Biochemist: The target is an endonuclease from the Bacillus cereus group, with this sequence: MTEIWKDIEGYEGLYQVSNLGRVQSMNHVVKRSTGSSYSVTGKILNPTVDCYGYPSITIRGKNIRVHRLVASEFLTKKPDLNYVNHKDGNKINNNVRNLEWTTNTENILHSLKEGLHSKPKKPVLMLSLKGDLVRRFESISDASRFFGNSGSSGNIHNVCTGKRKTAHGHKWVFEEVE

Our 70-residue minibinder starts as: NDPYEGMTPEQRMRRMLMDRAIMLIAMALKRGGMSSELRAVGMRIVDMLLAGQRISPRLARRLERLVRQQ

Folding the sequences together gives this model.
């Protein structure tokens, strides 16, 4: 999917959001109250995750959830649809194809459905081909997101269970827990 | 404003049953340790509500009973 950037409404020329769920600041000049000025170099912003699990950024002192920015710029909003749902239940996946405008009630119901399907998280270890620990993930889903969610959860699971030798150029095992 | 303003008695009852079912399922998920029966009933109710179907008082009482037994 080709990444497309749009100006964020109210911040034209200052901030953009992409259809893949990234936010960037643009190059611009800031005037001081003293009359002097300085240049600010644009960059891709790193969202923080809020207490409800949503990636958020701060723009001009306002904390804004990334999924709402993506939905606002890339999806057509119908009246009375004021909440944004993640179709796969993963609040980190802010690809526009994973987002939809919903009612508050529908958003709650989708969240409950995900909770009713969820199994306890089972940590996985990513190992080199020689068996050295490269990285720990809290779950297969987290590992799949690291590699872009391209249907890799089943492959990683199959390596952990012995049905497959490798996934993403690595060996994988479940972390031993009691 | 009253979230039930302008509703008929039937609309109000339907909304109240939905709100209570949502609250009970959310509480059970937060506590953890849901029985397989409670999880199945909860999933049935959530699917019905997402499909725009109302839940009966009988189904609501079954949910409440299962949550209390947990």
């Amino acid at each position: 999917m080709t990444e497309i950037w749009k100006d964020i409404e109210g911040y034209e020329g200052l901030y953009q959001v992409s259809n893949l769920g990234r936010v960037q600041s643009m190059n611009h000049v800031v005037k001081r109250s003293t009359g002097s000025s300085y240049s600010v170099t644009g960059k891709i912003l790193n969202p923080t995750v809020d207490c409800y699990g949503y990636p958020s950024i701060t723009i001009r002192g306002k904390n804004i959830r990334v999924h709402r920015l993506v939905a606002s710029e890339f999806l057509t909003k119908k009246p009375d649809l004021n909440y944004v749902n993640h179709k796969d239940g993963n609040k980190i996946n802010n690809n526009v194809r994973n987002l939809e405008w919903t009612t508050n009630t529908e958003n709650i119901l989708h969240s409950l459905k995900e909770g009713l399907h969820s199994k306890p998280k089972k940590p996985v270890l990513m190992l080199s081909l020689k068996g050295d620990l490269v990285r720990r993930f809290e779950s297969i889903s987290d590992a799949s997101r690291f590699f872009g969610n391209s249907g890799s959860s089943g492959n990683i699971h199959n390596v952990c269970t012995g049905k497959r030798k490798t996934a993403h150029g690595h060996k994988w095992v479940f972390e031993e827990v009691e | 404003n009253d979230p039930y303003e302008g509703m008929t008695p039937e609309q109000r009852m339907r909304r109240m049953l939905m709100d209570r079912a949502i609250m009970l399922i959310a509480m059970a998920l937060k506590r953890g340790g849901m029985s397989s029966e409670l999880r199945a009933v909860g999933m049935r109710i959530v699917d019905m509500l997402l499909a725009g179907q109302r839940i009966s008082p009988r189904l609501a009482r079954r949910l409440e009973r299962l949550v209390r037994q947990q």

Where does it sit?

Structural biologist: Along a target helix, where binder helices 1 and 2 cover Leu109, Leu112 and Leu116 with hydrophobic side chains. Binder Asp47 forms a salt bridge with target Lys113. All the structures and outcomes here are predictions, with no measurements behind them.

Biochemist: The first step is R44E, in helix 2, where the arginine has no steady target contact. How is the thermodynamic favourability of binding affected?

Structural biologist: It is predicted to be about the same. The glutamate finds no partner either, so the starting design remains the parent, the one we build on.

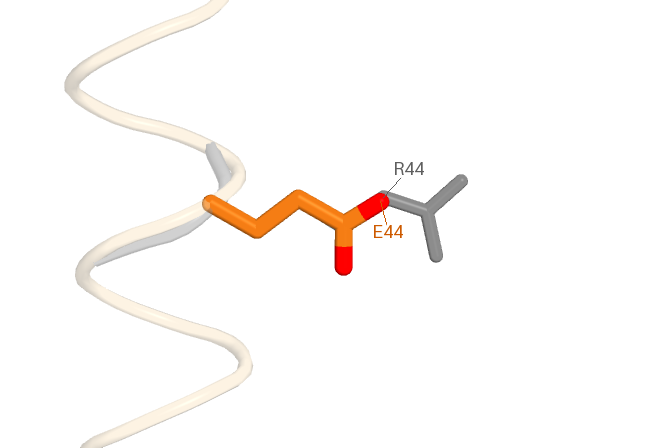
R44E, with the old side chain gray and the new one orange; target residues, blue in close-ups, are too distant to appear. These views use one predicted model apiece and draw its polar contacts as dashes; the discussion ignores those that don't recur across predictions.

Biochemist: Binder Pro3 lies in a loop, without lasting target contact. Would P3N be worth keeping?

Structural biologist: Not especially; predicted binding barely changes. Asparagine also stays out of the interface.

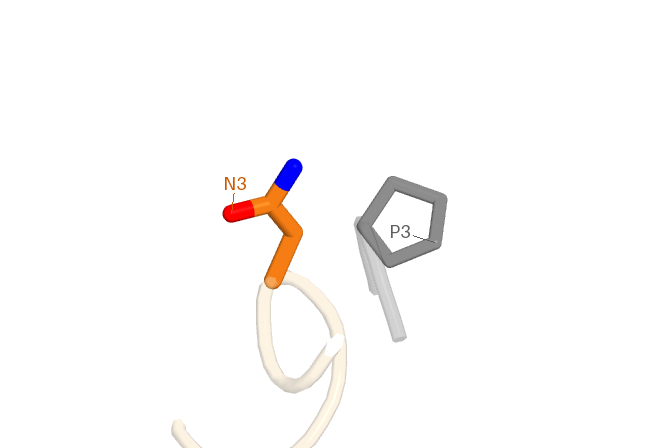
P3N, with no target residue near enough to draw.

Biochemist: Met43, in helix 2, touches target Lys113, Leu116 and His117. Does M43E improve binding?

Structural biologist: No, it's roughly neutral as modelled. Glutamate loses Lys113 but still meets the other two, so methionine seems dispensable in this pose. The parent stays.

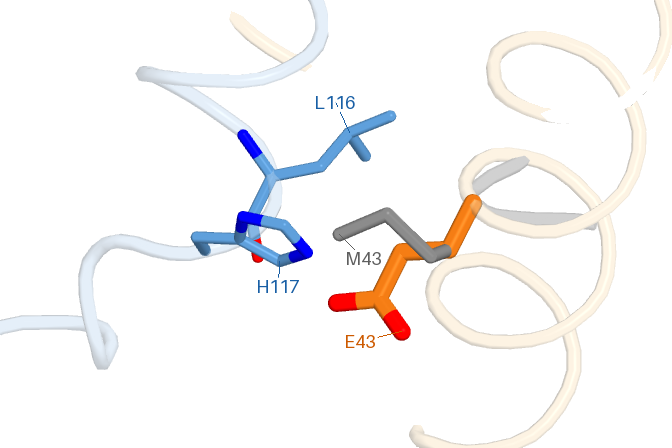
M43E beside target Leu116 and His117.

Biochemist: Would R44E together with the loop mutation R54M outcompete the parent? Neither arginine steadily touches the target.

Structural biologist: Yes, the predictions suggest it would, and this becomes the parent. Neither new residue makes steady contact, so the contacts don't explain the gain. R44E alone is neutral, which points to R54M or the combination.

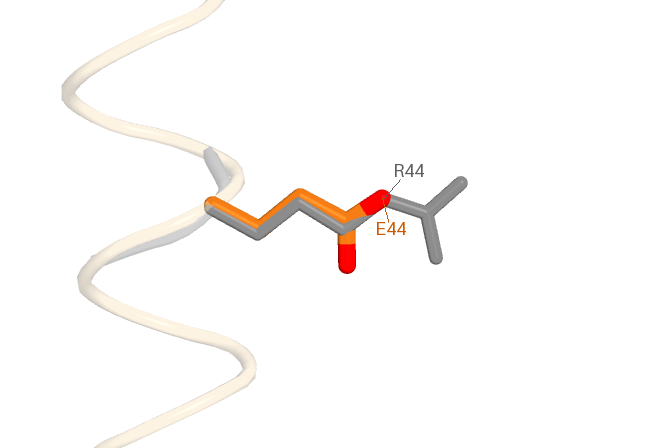
R44E, with no target residue within drawing range.

Biochemist: Next come S36E, R39T and V46I, in helix 2. Ser36 has no steady partner, Arg39 hydrogen-bonds to the backbone of target Gly115 and Leu116, and Val46 touches Leu109 and Lys113. What happens to favourability?

Structural biologist: It goes up greatly in the prediction, giving a new parent. The pose shifts: binder Glu36 meets Lys122, Thr39 meets Lys119, and Ile46 adds Leu112 and Leu116. Binder Glu37, Ala40 and Met43 now reach target His157, Ile140 and Ser141, respectively. The broader footprint probably helps, but no single mutation can take the credit.

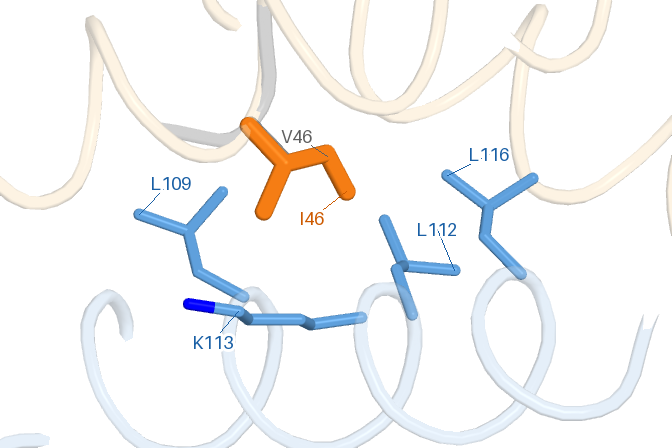
V46I among target Leu109, Leu112, Lys113 and Leu116.

Biochemist: Would M43F, E44Y and I46T be worth adopting? Binder Met43 and Ile46 lie against the target helix, while Glu44 now hydrogen-bonds to target Ser144, Ser153 and the backbone from Ser150 to Ser153.

Structural biologist: No, predicted binding declines sharply, and the variant cannot be placed reliably. Aromatic crowding, loss of the carboxylate and a polar threonine among leucines could each contribute.

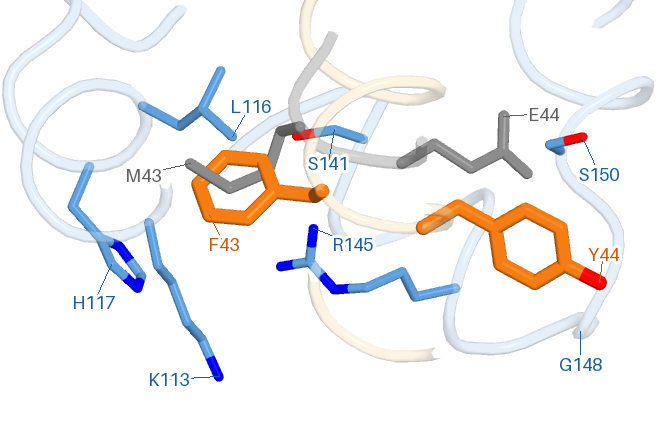
E44Y and M43F, with target residues including Leu116, His117, Ser141 and Arg145.

Biochemist: Met18, in helix 1, rests against target Thr105. Does M18L improve binding?

Structural biologist: No, it's computed to be roughly neutral, and isn't carried forward. Leucine keeps that contact, so either hydrophobic side chain seems adequate.

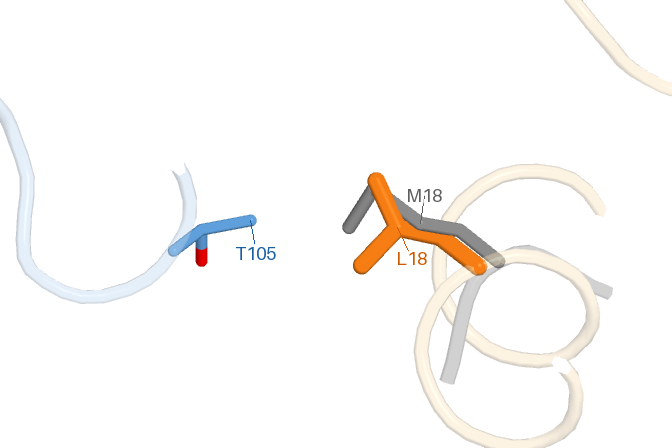
M18L beside target Thr105.

Biochemist: Leu29, also in helix 1, covers target Leu112, Gly115 and Leu116. Would L29K outcompete the parent?

Structural biologist: No, it is expected to lose badly. Lysine retains only Gly115. Despite a new hydrogen bond from binder Ala40's backbone to target Ser153, giving up hydrophobic contact with the leucines probably costs too much.

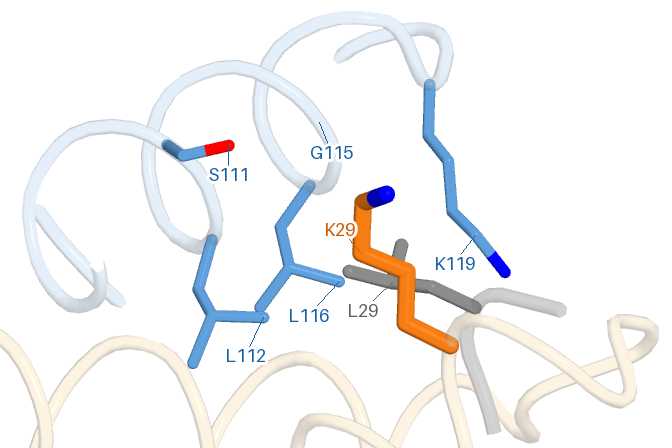
L29K with target Ser111, Leu112, Gly115, Leu116 and Lys119.

Biochemist: This step repeats M43E, with binder Met43 now touching target Ser141 as well as Lys113, Leu116 and His117. How does favourability respond?

Structural biologist: It is predicted to go up, and this becomes the parent. Glu43 stays against Leu116, hydrogen-bonds to Ser141 and forms a salt bridge with target Lys121. The shifted pose apparently offers the carboxylate partners it lacks in the starting one, so a neutral mutation can turn useful.

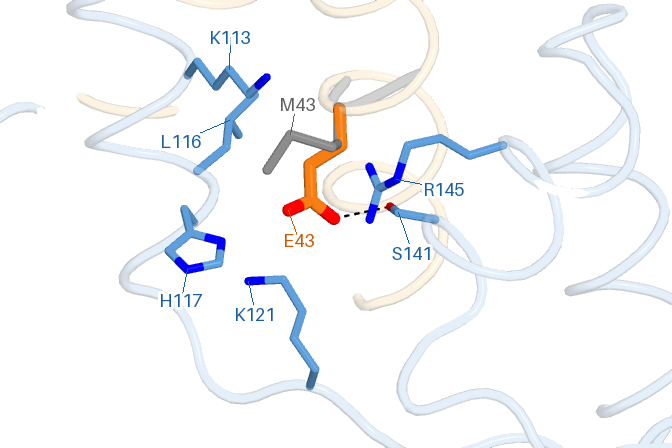
M43E with target Lys113, Leu116, His117, Lys121, Ser141 and Arg145.

Biochemist: Would A26Y, M34Q and E37Q be worth keeping? Ala26 in helix 1 grazes target Leu112, Met34 in the following loop touches Leu116, and Glu37 touches His157.

Structural biologist: No, modelled binding falls steeply. Tyr26 lies against Leu112 and Gln37 keeps His157, but Gln34 trades Leu116 for a backbone hydrogen bond to target Lys119. Binder Glu43 also loses its salt bridge. Those losses may matter, though the mutations' effects can't be separated.

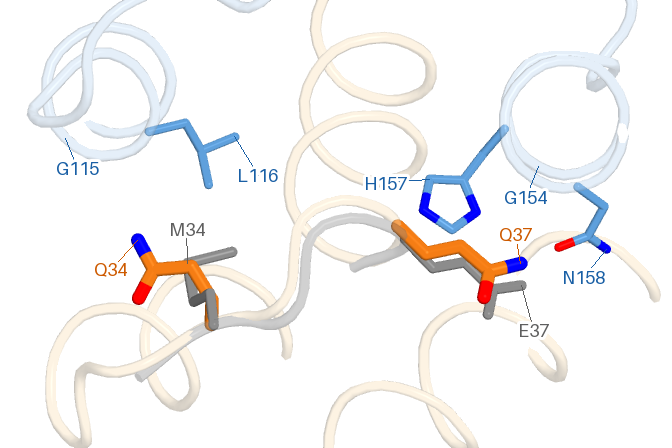
E37Q and M34Q with target Gly115, Leu116, Gly154, His157 and Asn158.

Biochemist: Gly42, in helix 2, only brushes target Leu116. Does G42Y improve binding?

Structural biologist: No, it makes predicted binding much worse. Tyrosine reaches Leu116, but binder Ile25 and Leu29 both lose it. The ring probably wedges helix 1 away, whereas glycine leaves room.

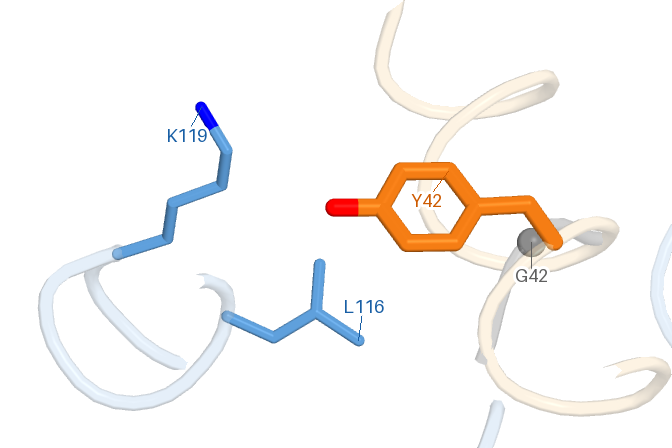
G42Y beside target Leu116 and Lys119.

Biochemist: Leu49, further along that helix, contacts target Leu109. Would L49E outcompete the parent?

Structural biologist: No, the prediction is that it would lose. Glutamate still touches Leu109, but binder Met18, Ile25 and Leu50 lose target Thr105, Leu112 and His110, respectively. A charge beside that leucine may unsettle the hydrophobic face.

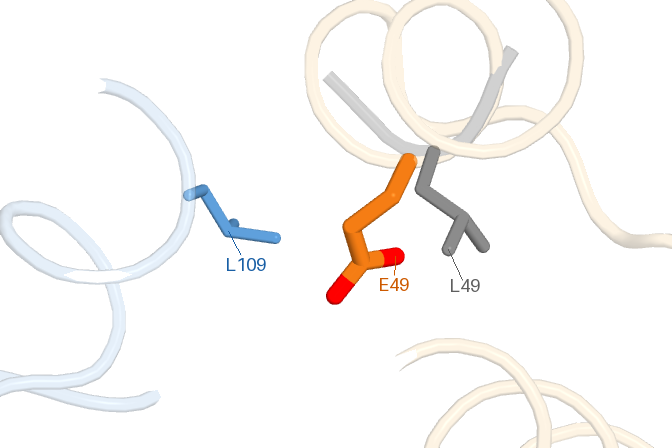
L49E beside target Leu109.

Biochemist: What does E43Q do to favourability? The binder's glutamate touches target Leu116, hydrogen-bonds to Ser141 and pairs with Lys121.

Structural biologist: It goes down, as computed. Glutamine keeps Leu116 and Ser141 and adds a hydrogen bond to Leu116's backbone, while binder Glu36 gains a salt bridge with target Lys122. But the Lys121 bridge is gone. Since the two side chains are so similar in shape, charge probably makes the difference.

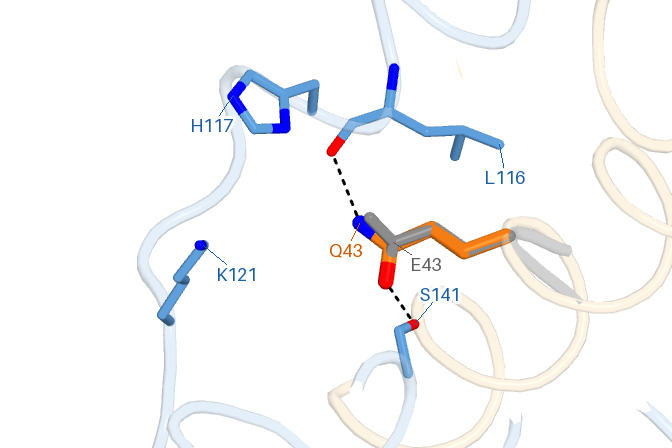
E43Q with target Leu116, His117, Lys121 and Ser141.

Biochemist: Consider E37L, E44A and L50Y. Binder Glu37 touches His157, Glu44 holds the serine-rich stretch, and Leu50 meets Leu109 and His110. Are they worth adopting?

Structural biologist: No, predicted binding declines greatly, with no trustworthy placement. Alanine's side chain cannot make Glu44's hydrogen bonds, a plausible cause, but the other mutations may share the blame.

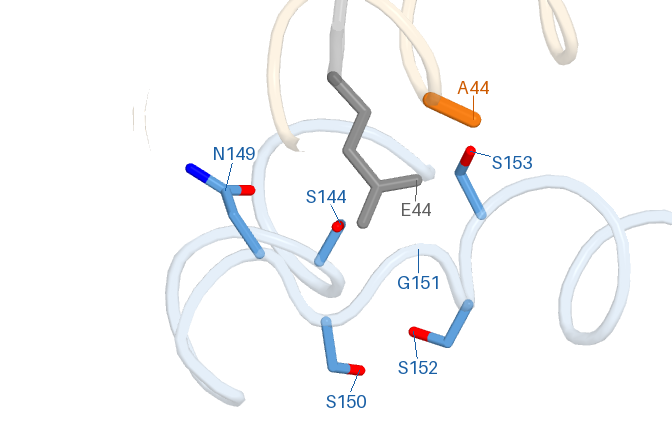
E44A overlaid on the parent's pose, with target Ser144 and Asn149 through Ser153.

Biochemist: E36S, E43M and I46V restore starting residues. Binder Glu36 touches Lys122, Glu43 engages Leu116, Lys121 and Ser141, and Ile46 meets Leu109, Leu112 and Lys113. Does this improve binding?

Structural biologist: No, it makes modelled binding worse. Ser36 hydrogen-bonds to target His157 and Val46 keeps the same neighbours, but Met43 lacks the salt bridge and hydrogen bond. That fits the earlier preference for glutamate in this pose, leaving the other two mutations' effects unclear.

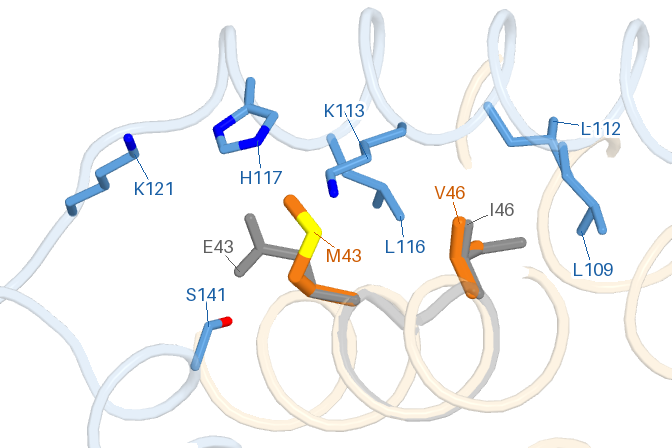
E43M and I46V, with target residues including Leu109, Leu112, Lys121 and Ser141.

Biochemist: Would A26Y, A40W and E44S outcompete the parent? Binder Ala26 skims Leu112, Ala40 sits against Ile140, and Glu44 has its hydrogen-bond network.

Structural biologist: No, the variant is expected to lose by a wide margin. Tyr26 contacts Leu112 and Trp40 adds target Ser153 and Gly154, but Ser44 bonds only to Ser150's backbone, and binder Glu43 loses its salt bridge. Serine is probably too short, and the rings may crowd the interface.

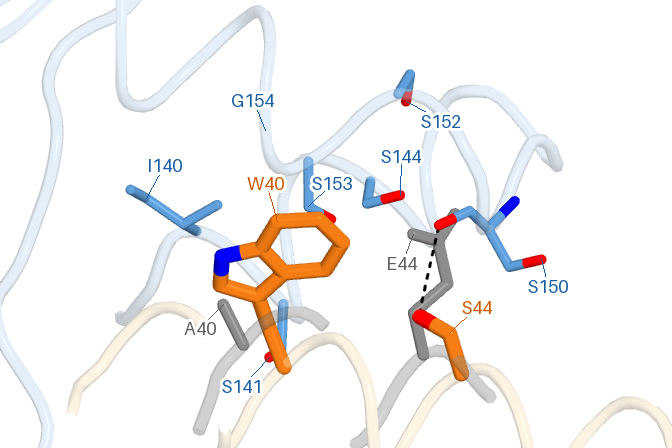
E44S and A40W, with target residues including Ile140, Ser150, Ser153 and Gly154.

Biochemist: Which design is best overall?

Structural biologist: The one carrying S36E, R39T, M43E, R44E, V46I and R54M. It has a confidently modelled interface and is predicted to bind far better than the start. Its sequence is: NDPYEGMTPEQRMRRMLMDRAIMLIAMALKRGGMSEELTAVGEEIIDMLLAGQMISPRLARRLERLVRQQ

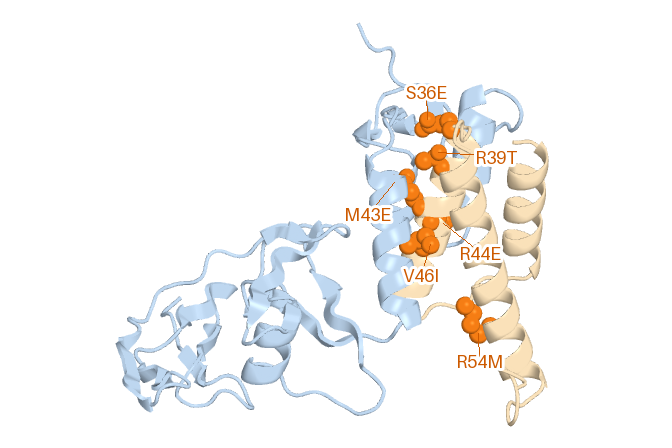
The final complex, with the target pale blue, the binder pale orange and side chains that differ from the start as orange spheres.

Biochemist: So what does this target want from a binder?

Structural biologist: The predictions favour a hydrophobic face over target Leu109, Leu112 and Leu116, supplied by binder Ile22, Ile25, Leu29, Met34, Ile46, Leu49 and Leu50. Position 18 accepts methionine or leucine.

Beside that face, they favour acidic side chains on helix 2. In the shifted pose, binder Glu43 pairs with Lys121, Asp47 pairs with Lys113 and Arg145, and Glu44 hydrogen-bonds to Ser144 and the serine-rich stretch. Every variant replacing Glu44 in that pose fares far worse, though each carries other mutations too.

They argue against lysine at binder position 29, glutamate at 49, tyrosine in place of Gly42 and removing the charge at 43. Large rings at 26 and 40 are suspect, but appear only in combinations. A bigger side chain can gain a contact of its own while costing its neighbours theirs.